Reading a nanobody interface through single replacements

The surface covered by this nanobody belongs to a DUF6194 domain-containing protein from Pseudonocardia. It is built from loops, strands and helices, and mixes aromatic and other nonpolar side chains with charged ones.

Target sequence: MDIASIRQHIVDTHPGTSVLEAHGDLYFVHDPARDLPPERQLPWATIVTSDAHDTASRLDRPGVFRLNLGLPKALFADLWPDDAEHDPTALDVLVPHPVYGPMHWVAVLNPDTTWPAVRDLLAHAHALAERKYANASRRRDGA

Starting nanobody: QVQLQESGGGLVQPGGSLRLSCAASGTGFLPLGMGWYRQAPGKERELVASIFMESLENYAESVEGRFTISRDNVKNTLYLQMNSLKPEDTAMYYCRDDTFESWGQGTQVTVSS

The predicted pose of the binder on its target:
Amino acid sequence: MDIASIRQHIVDTHPGTSVLEAHGDLYFVHDPARDLPPERQLPWATIVTSDAHDTASRLDRPGVFRLNLGLPKALFADLWPDDAEHDPTALDVLVPHPVYGPMHWVAVLNPDTTWPAVRDLLAHAHALAERKYANASRRRDGA
Amino acid sequence: QVQLQESGGGLVQPGGSLRLSCAASGTGFLPLGMGWYRQAPGKERELVASIFMESLENYAESVEGRFTISRDNVKNTLYLQMNSLKPEDTAMYYCRDDTFESWGQGTQVTVSS
Repeated sequence: MDIASIRQHIVDTHPGTSVLEAHGDLYFVHDPARDLPPERQLPWATIVTSDAHDTASRLDRPGVFRLNLGLPKALFADLWPDDAEHDPTALDVLVPHPVYGPMHWVAVLNPDTTWPAVRDLLAHAHALAERKYANASRRRDGA
Repeated sequence: QVQLQESGGGLVQPGGSLRLSCAASGTGFLPLGMGWYRQAPGKERELVASIFMESLENYAESVEGRFTISRDNVKNTLYLQMNSLKPEDTAMYYCRDDTFESWGQGTQVTVSS
């Protein structure tokens, strides 16, 4: 899967998703009314293409990118029930996010054979973003 | 819960600079989204700048080009570099964590000739 195909899949299959671009990176935000103020446009998935943010994945290799997504805590725990070591530089391997793993974010470089599993995780990440959006709306509106 | 503590405020002349810091503690986890807000006397609290992780930055139009938000994940600290300060930047400045929805107690910035 390349970046363009992953972007198209995410926006076509996850209602309410907007794409923000910054510094060659993509940020996927759940904003179904397209009216969130910028500080509430919190990405539920990102695609990063350089070592500008962190150097853990060696994104300085030609054509290498990292897809990141935020999972529900229980699902994250099921993927890695112990503290085994992970290689965040490996292509096509699902790992905890090298910086934001403690916030239940996961990462994969250039998903290929992992794409069916990653696609299913994207659906869970989007559902979590929908719940956070609905909960935040109730707090504002008193619903 | 995350606990937030601001510092770096003070009195400065117009055209001057200040660097605000916000130390985050409490949970052992890094907040995903953070921001700086300000409230001048008699006005509503308003966003100054926000950041997601290390890179997705947003600025209020009134401060764009003069203020820079950044963070250090080793120190778990959010920064606001404020340059070319104006009297209208006078306010109490607050740090906020959007993940846990926590606020700091604020640090006063006063820009006066």

Residues are numbered sequentially along each chain, not by an antibody scheme. All structures here are computed, and every change in binding is a prediction rather than a measurement. Each variant makes one replacement in the incumbent, the best design so far, and is compared with it.

What does Pro31His do in the binder's CDR1?

Result: It is predicted to impair binding. Proline and histidine both only graze the target's Tyr100, so the contacts do not explain the loss. The starting design remains the incumbent.

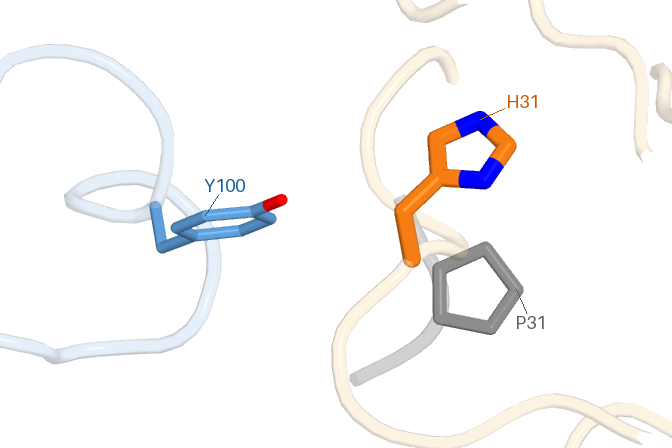
Pro31His beside the target's Tyr100, with the old side chain gray, the new one orange and target residues blue. Only one of the repeated predictions is pictured each time, with dashes for its possible hydrogen bonds; the text goes by what most predictions agree on, which may be fewer bonds.

What happens when Glu101Asp shortens an acidic side chain in CDR3?

Result: Predicted binding is essentially unchanged, and the incumbent stays. Glu101 forms a salt bridge with the target's Arg139, whereas the shorter aspartate finds no lasting partner. That bridge appears to contribute little in this setting.

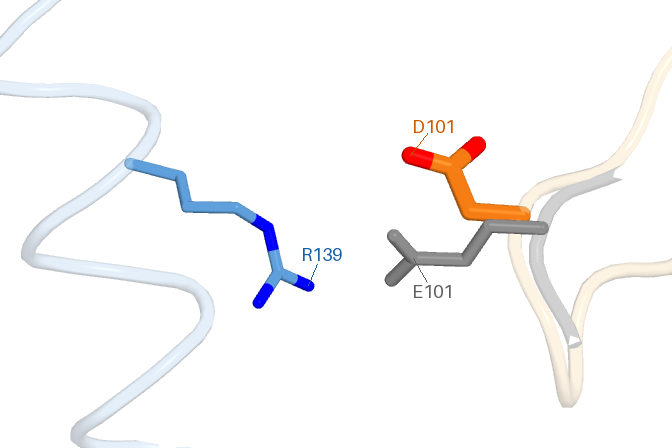
Glu101Asp with the target's Arg139.

How does Glu54Tyr fare in CDR2?

Result: The predicted loss is large. Glutamate rests against the target's Tyr100 and hydrogen-bonds to it. Tyrosine lies against the target's His53, Val99 and Tyr100 but lacks that bond. Its bulky ring may fit poorly between these loop residues, despite touching more of them.

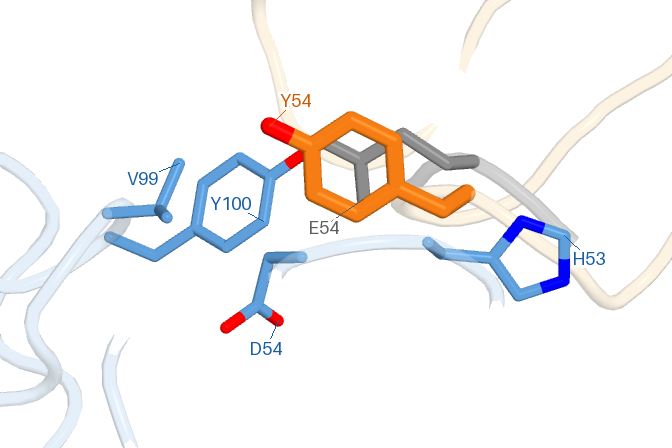
Glu54Tyr among the target's His53, Asp54, Val99 and Tyr100.

What follows from Thr99Glu in CDR3?

Result: A predicted gain makes this variant the incumbent. Threonine only brushes the target's Met103, while glutamate lies against the target's Leu42, probably helped by its longer reach. The binder's Leu56 also meets the target's Leu20, although the salt bridge from the binder's Glu101 to Arg139 disappears.

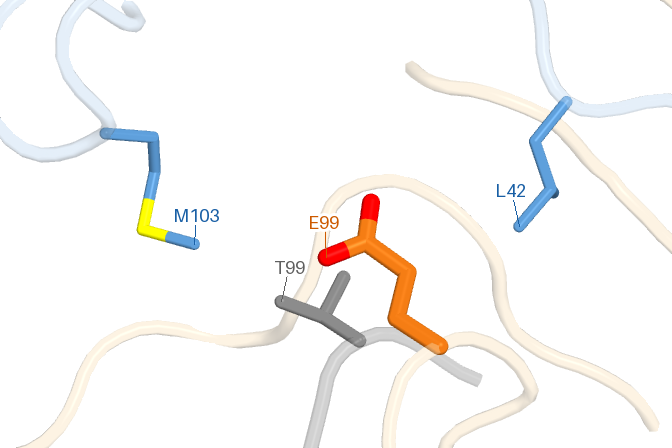
Thr99Glu with the target's Leu42 and Met103.

What is the effect of an aromatic ring from Leu32Phe in CDR1?

Result: This replacement is predicted to impair binding severely. Both side chains sit against the target's Tyr100, Met103 and Trp105, but with phenylalanine the binder's Glu54 no longer packs against Tyr100. A rigid ring may crowd a nonpolar site that accommodates branched leucine.

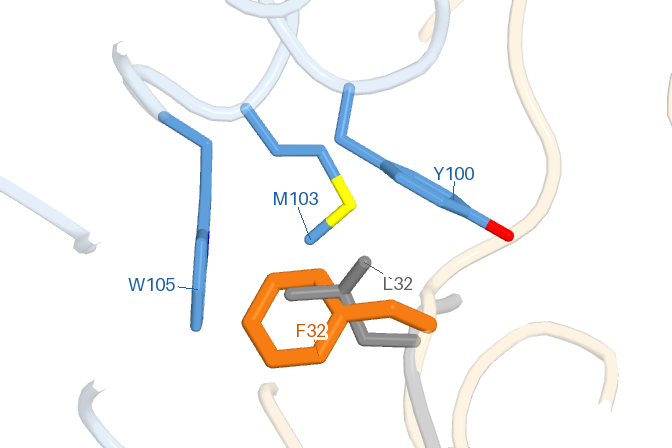
Leu32Phe against the target's Tyr100, Met103 and Trp105.

And Met53Tyr in CDR2?

Result: A large loss is predicted. Methionine contacts the target's Tyr100 and Trp105. Tyrosine keeps Tyr100 and hydrogen-bonds to the target's Asp54, but gives up Trp105. Next door, the binder's Glu54 loses its hydrogen bonds to the target's His53 and Tyr100, suggesting that the ring displaces this part of the loop.

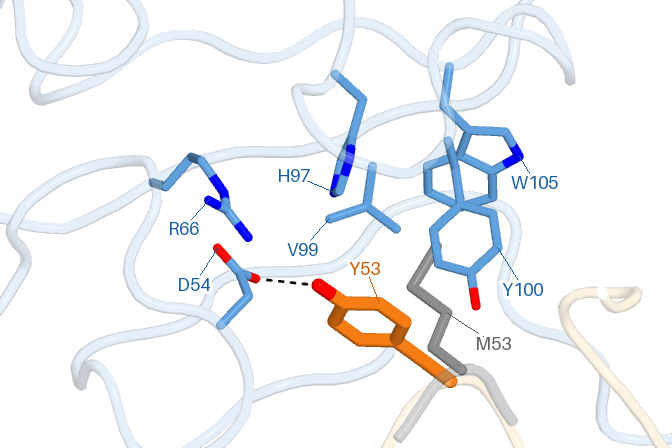
Met53Tyr among the target's Asp54, Arg66, His97, Val99, Tyr100 and Trp105.

What does Pro31Thr change in CDR1?

Result: Predicted binding weakens. In the incumbent, proline has no persistent contact with the target, and threonine merely grazes the target's Met103. Proline restricts the backbone, so its value may lie in shaping the loop.

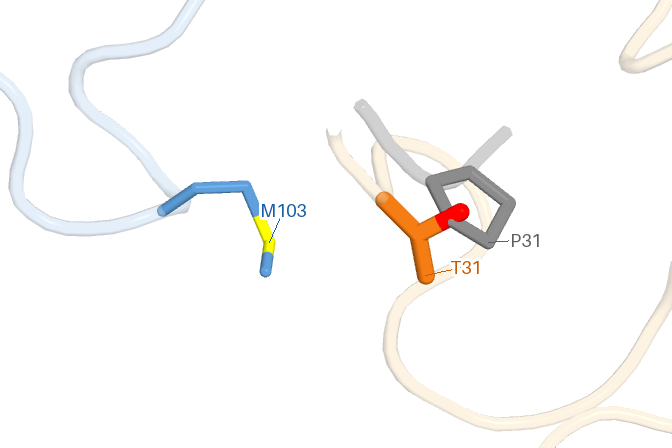
Pro31Thr near the target's Met103.

What happens when Asn58Gly removes a CDR2 side chain?

Result: The outcome is a predicted loss. Asparagine rests on the target's Pro38, while glycine makes no stable contact. New contacts from the binder's Glu99 to the target's Lys132 and Arg139 evidently do not compensate, and glycine may also loosen the backbone.

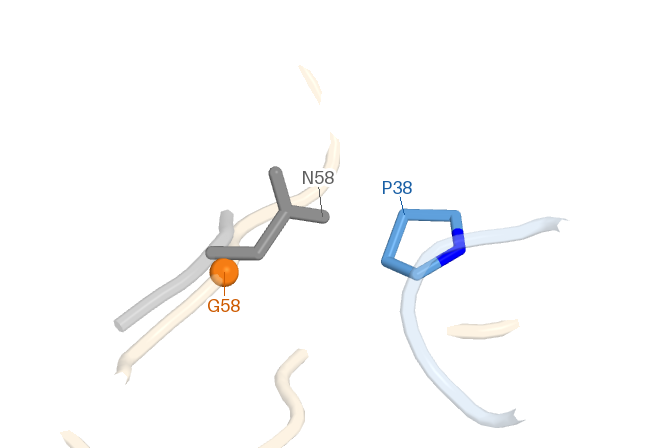
Asn58Gly beside the target's Pro38.

How does a positive charge from Met53Arg fare?

Result: It is predicted to impair binding. Arginine stays against the target's Tyr100 and hydrogen-bonds to its Thr46, but leaves Trp105. The binder's Glu54 also comes close to the target's like-charged Asp54. As with tyrosine, a new hydrogen bond seems a poor exchange for methionine's nonpolar fit.

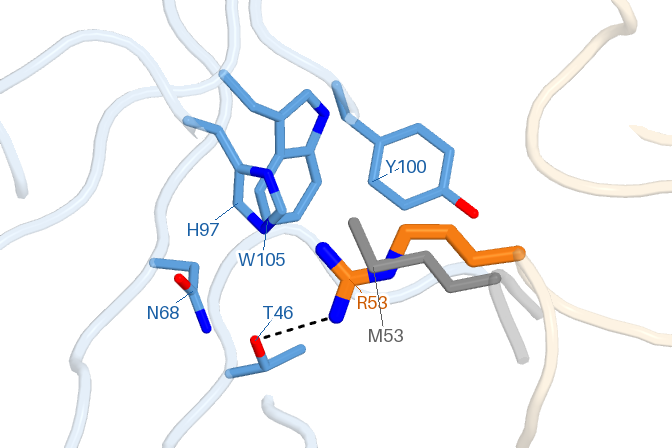
Met53Arg among the target's Thr46, Asn68, His97, Tyr100 and Trp105.

What about the polar ring of Leu32His?

Result: There is a predicted loss, smaller than with phenylalanine. Histidine retains leucine's partners on the target, Tyr100, Met103 and Trp105. Since both rings fall short with the same neighbors, shape probably matters here, and histidine's polarity may be a further mismatch.

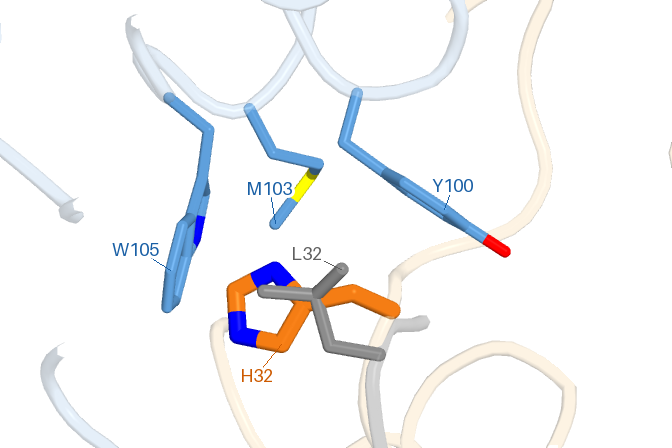
Leu32His against the target's Tyr100, Met103 and Trp105.

What does Pro31Tyr do to predicted binding?

Result: It impairs it. Where proline makes no lasting contact, even the large tyrosine only skims the target's Tyr100. The added bulk finds little to pack against.

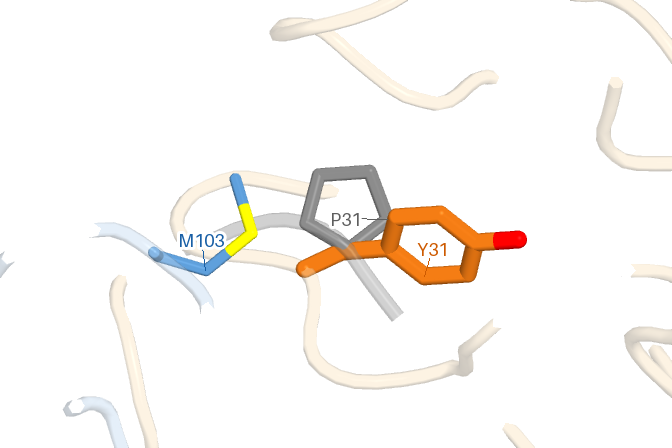
Pro31Tyr near the target's Met103.

What comes of Ser50Ile in CDR2?

Result: Binding is predicted to suffer. Both residues touch the target's Glu39, but with isoleucine the binder's Phe52 leaves the target's Trp105 for Glu39 and Gln41. The binder's Glu54 also loses hold of the target's Tyr100. The larger, branched side chain seems to shift CDR2 away from these aromatic residues.

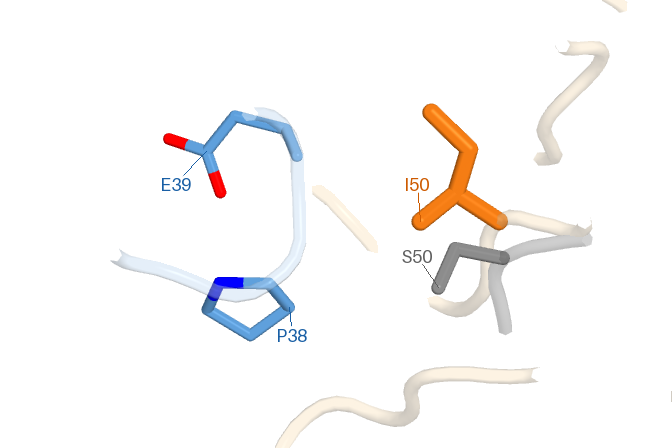
Ser50Ile beside the target's Pro38 and Glu39.

How does a flexible side chain from Pro31Met compare?

Result: It brings a predicted loss. Methionine adds only a glancing touch on the target's Tyr100. Histidine, threonine, tyrosine and methionine differ widely yet all fall short, which points to proline's backbone constraint as the likely explanation.

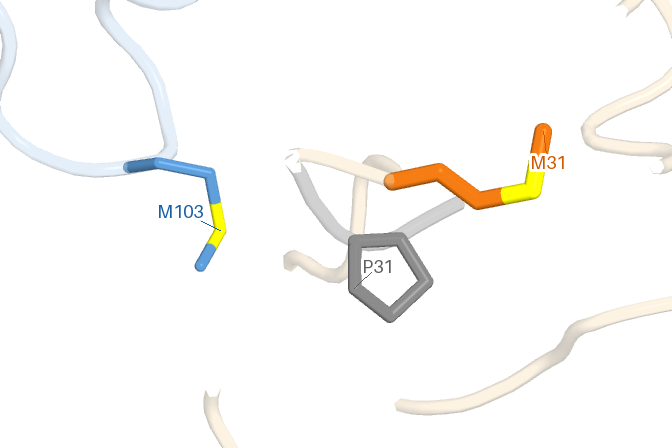
Pro31Met near the target's Met103.

What happens with Phe100Asp in the binder's CDR3?

Result: It is predicted to improve binding, and joins Glu99 in the new incumbent. Phenylalanine touches the target's Met103 in the starting design, but has no stable partner in the design carrying Glu99. Aspartate just reaches the target's Arg139, and the binder's Phe29 and Asn73 now pack against the target's Tyr100. Exchanging an idle nonpolar ring for an acid near a basic helix plausibly helps, though aspartate forms no salt bridge.

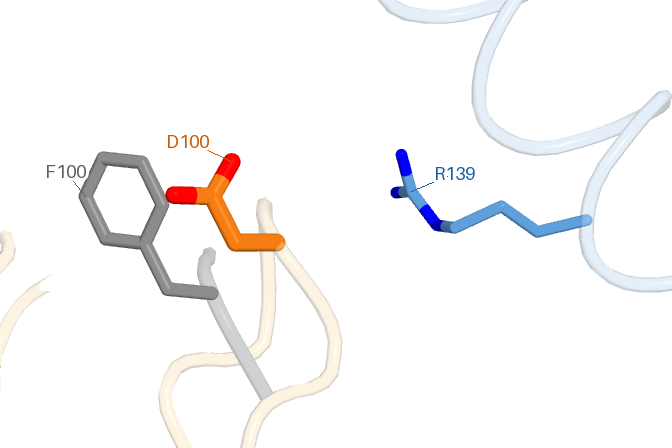
Phe100Asp near the target's Arg139.

What does the charge reversal Glu54Lys do in CDR2?

Result: A gain is predicted, and the variant becomes the incumbent. Glutamate contacts the target's His53 and hydrogen-bonds to its Tyr100. Lysine leaves Tyr100 and lies along His53, with a backbone hydrogen bond to it. A positive charge may suit the target's nearby Asp54, although no salt bridge appears. Tyrosine also removes the acid yet gives a large predicted loss, so lysine's charge or slender shape probably matters.

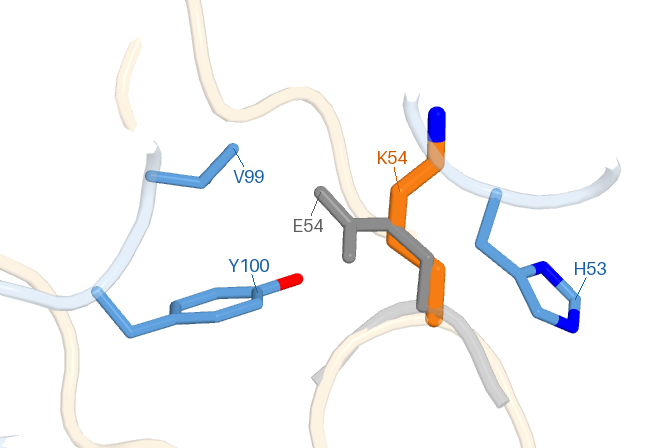
Glu54Lys with the target's His53, Val99 and Tyr100.

What is the effect of a smaller side chain from Phe52Val in CDR2?

Result: Valine is predicted to impair binding, so the incumbent stays. Phenylalanine spans the target's Pro43 and Trp105, whereas valine reaches Leu42 and Pro43 but not Trp105. The binder's Lys54 also loses its backbone bond to the target's His53. The ring appears to fill space that valine cannot.

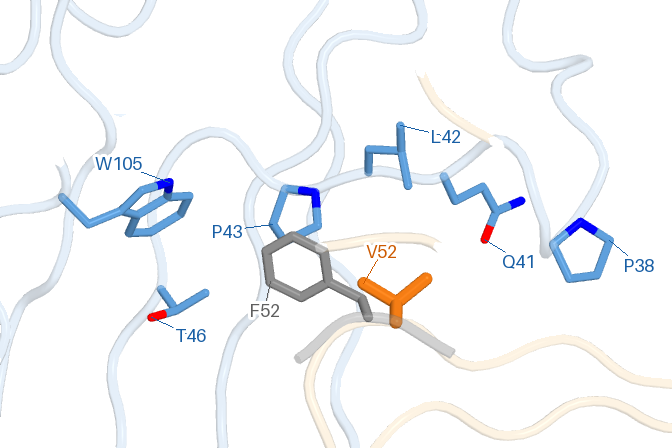
Phe52Val among the target's Pro38, Gln41, Leu42, Pro43, Thr46 and Trp105.

The best design overall carries Thr99Glu, Phe100Asp and Glu54Lys. It shows a large predicted gain over the start, and its interface is modelled with confidence.

Final nanobody: QVQLQESGGGLVQPGGSLRLSCAASGTGFLPLGMGWYRQAPGKERELVASIFMKSLENYAESVEGRFTISRDNVKNTLYLQMNSLKPEDTAMYYCRDDEDESWGQGTQVTVSS

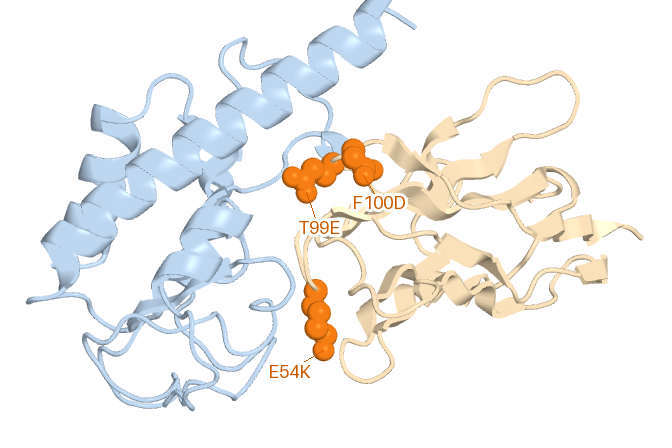
The final complex, with the target pale blue, the binder pale orange and side chains that differ from the start as orange spheres.

What does this target want from a binder? The predictions favor close nonpolar packing on its Tyr100, Met103 and Trp105. In the binder, that means branched leucine at 32, flexible methionine at 53 and an aromatic ring at 52, with Phe29 alongside. They also favor proline at 31, a small serine at 50, asparagine at 58 against the target's Pro38, and lysine at 54 beside the target's His53.

Toward the target's basic helical residues, the predictions favor an acidic CDR3. In the final model, the binder's Glu99 forms a salt bridge with Lys132, Glu101 pairs with Arg139 and Arg140, and Asp100 lies between them in the sequence. The changes predicted to be worth avoiding are rings at binder positions 32, 53 and 54, arginine at 53, extra bulk at 50, trimming 52 or 58, and replacing Pro31.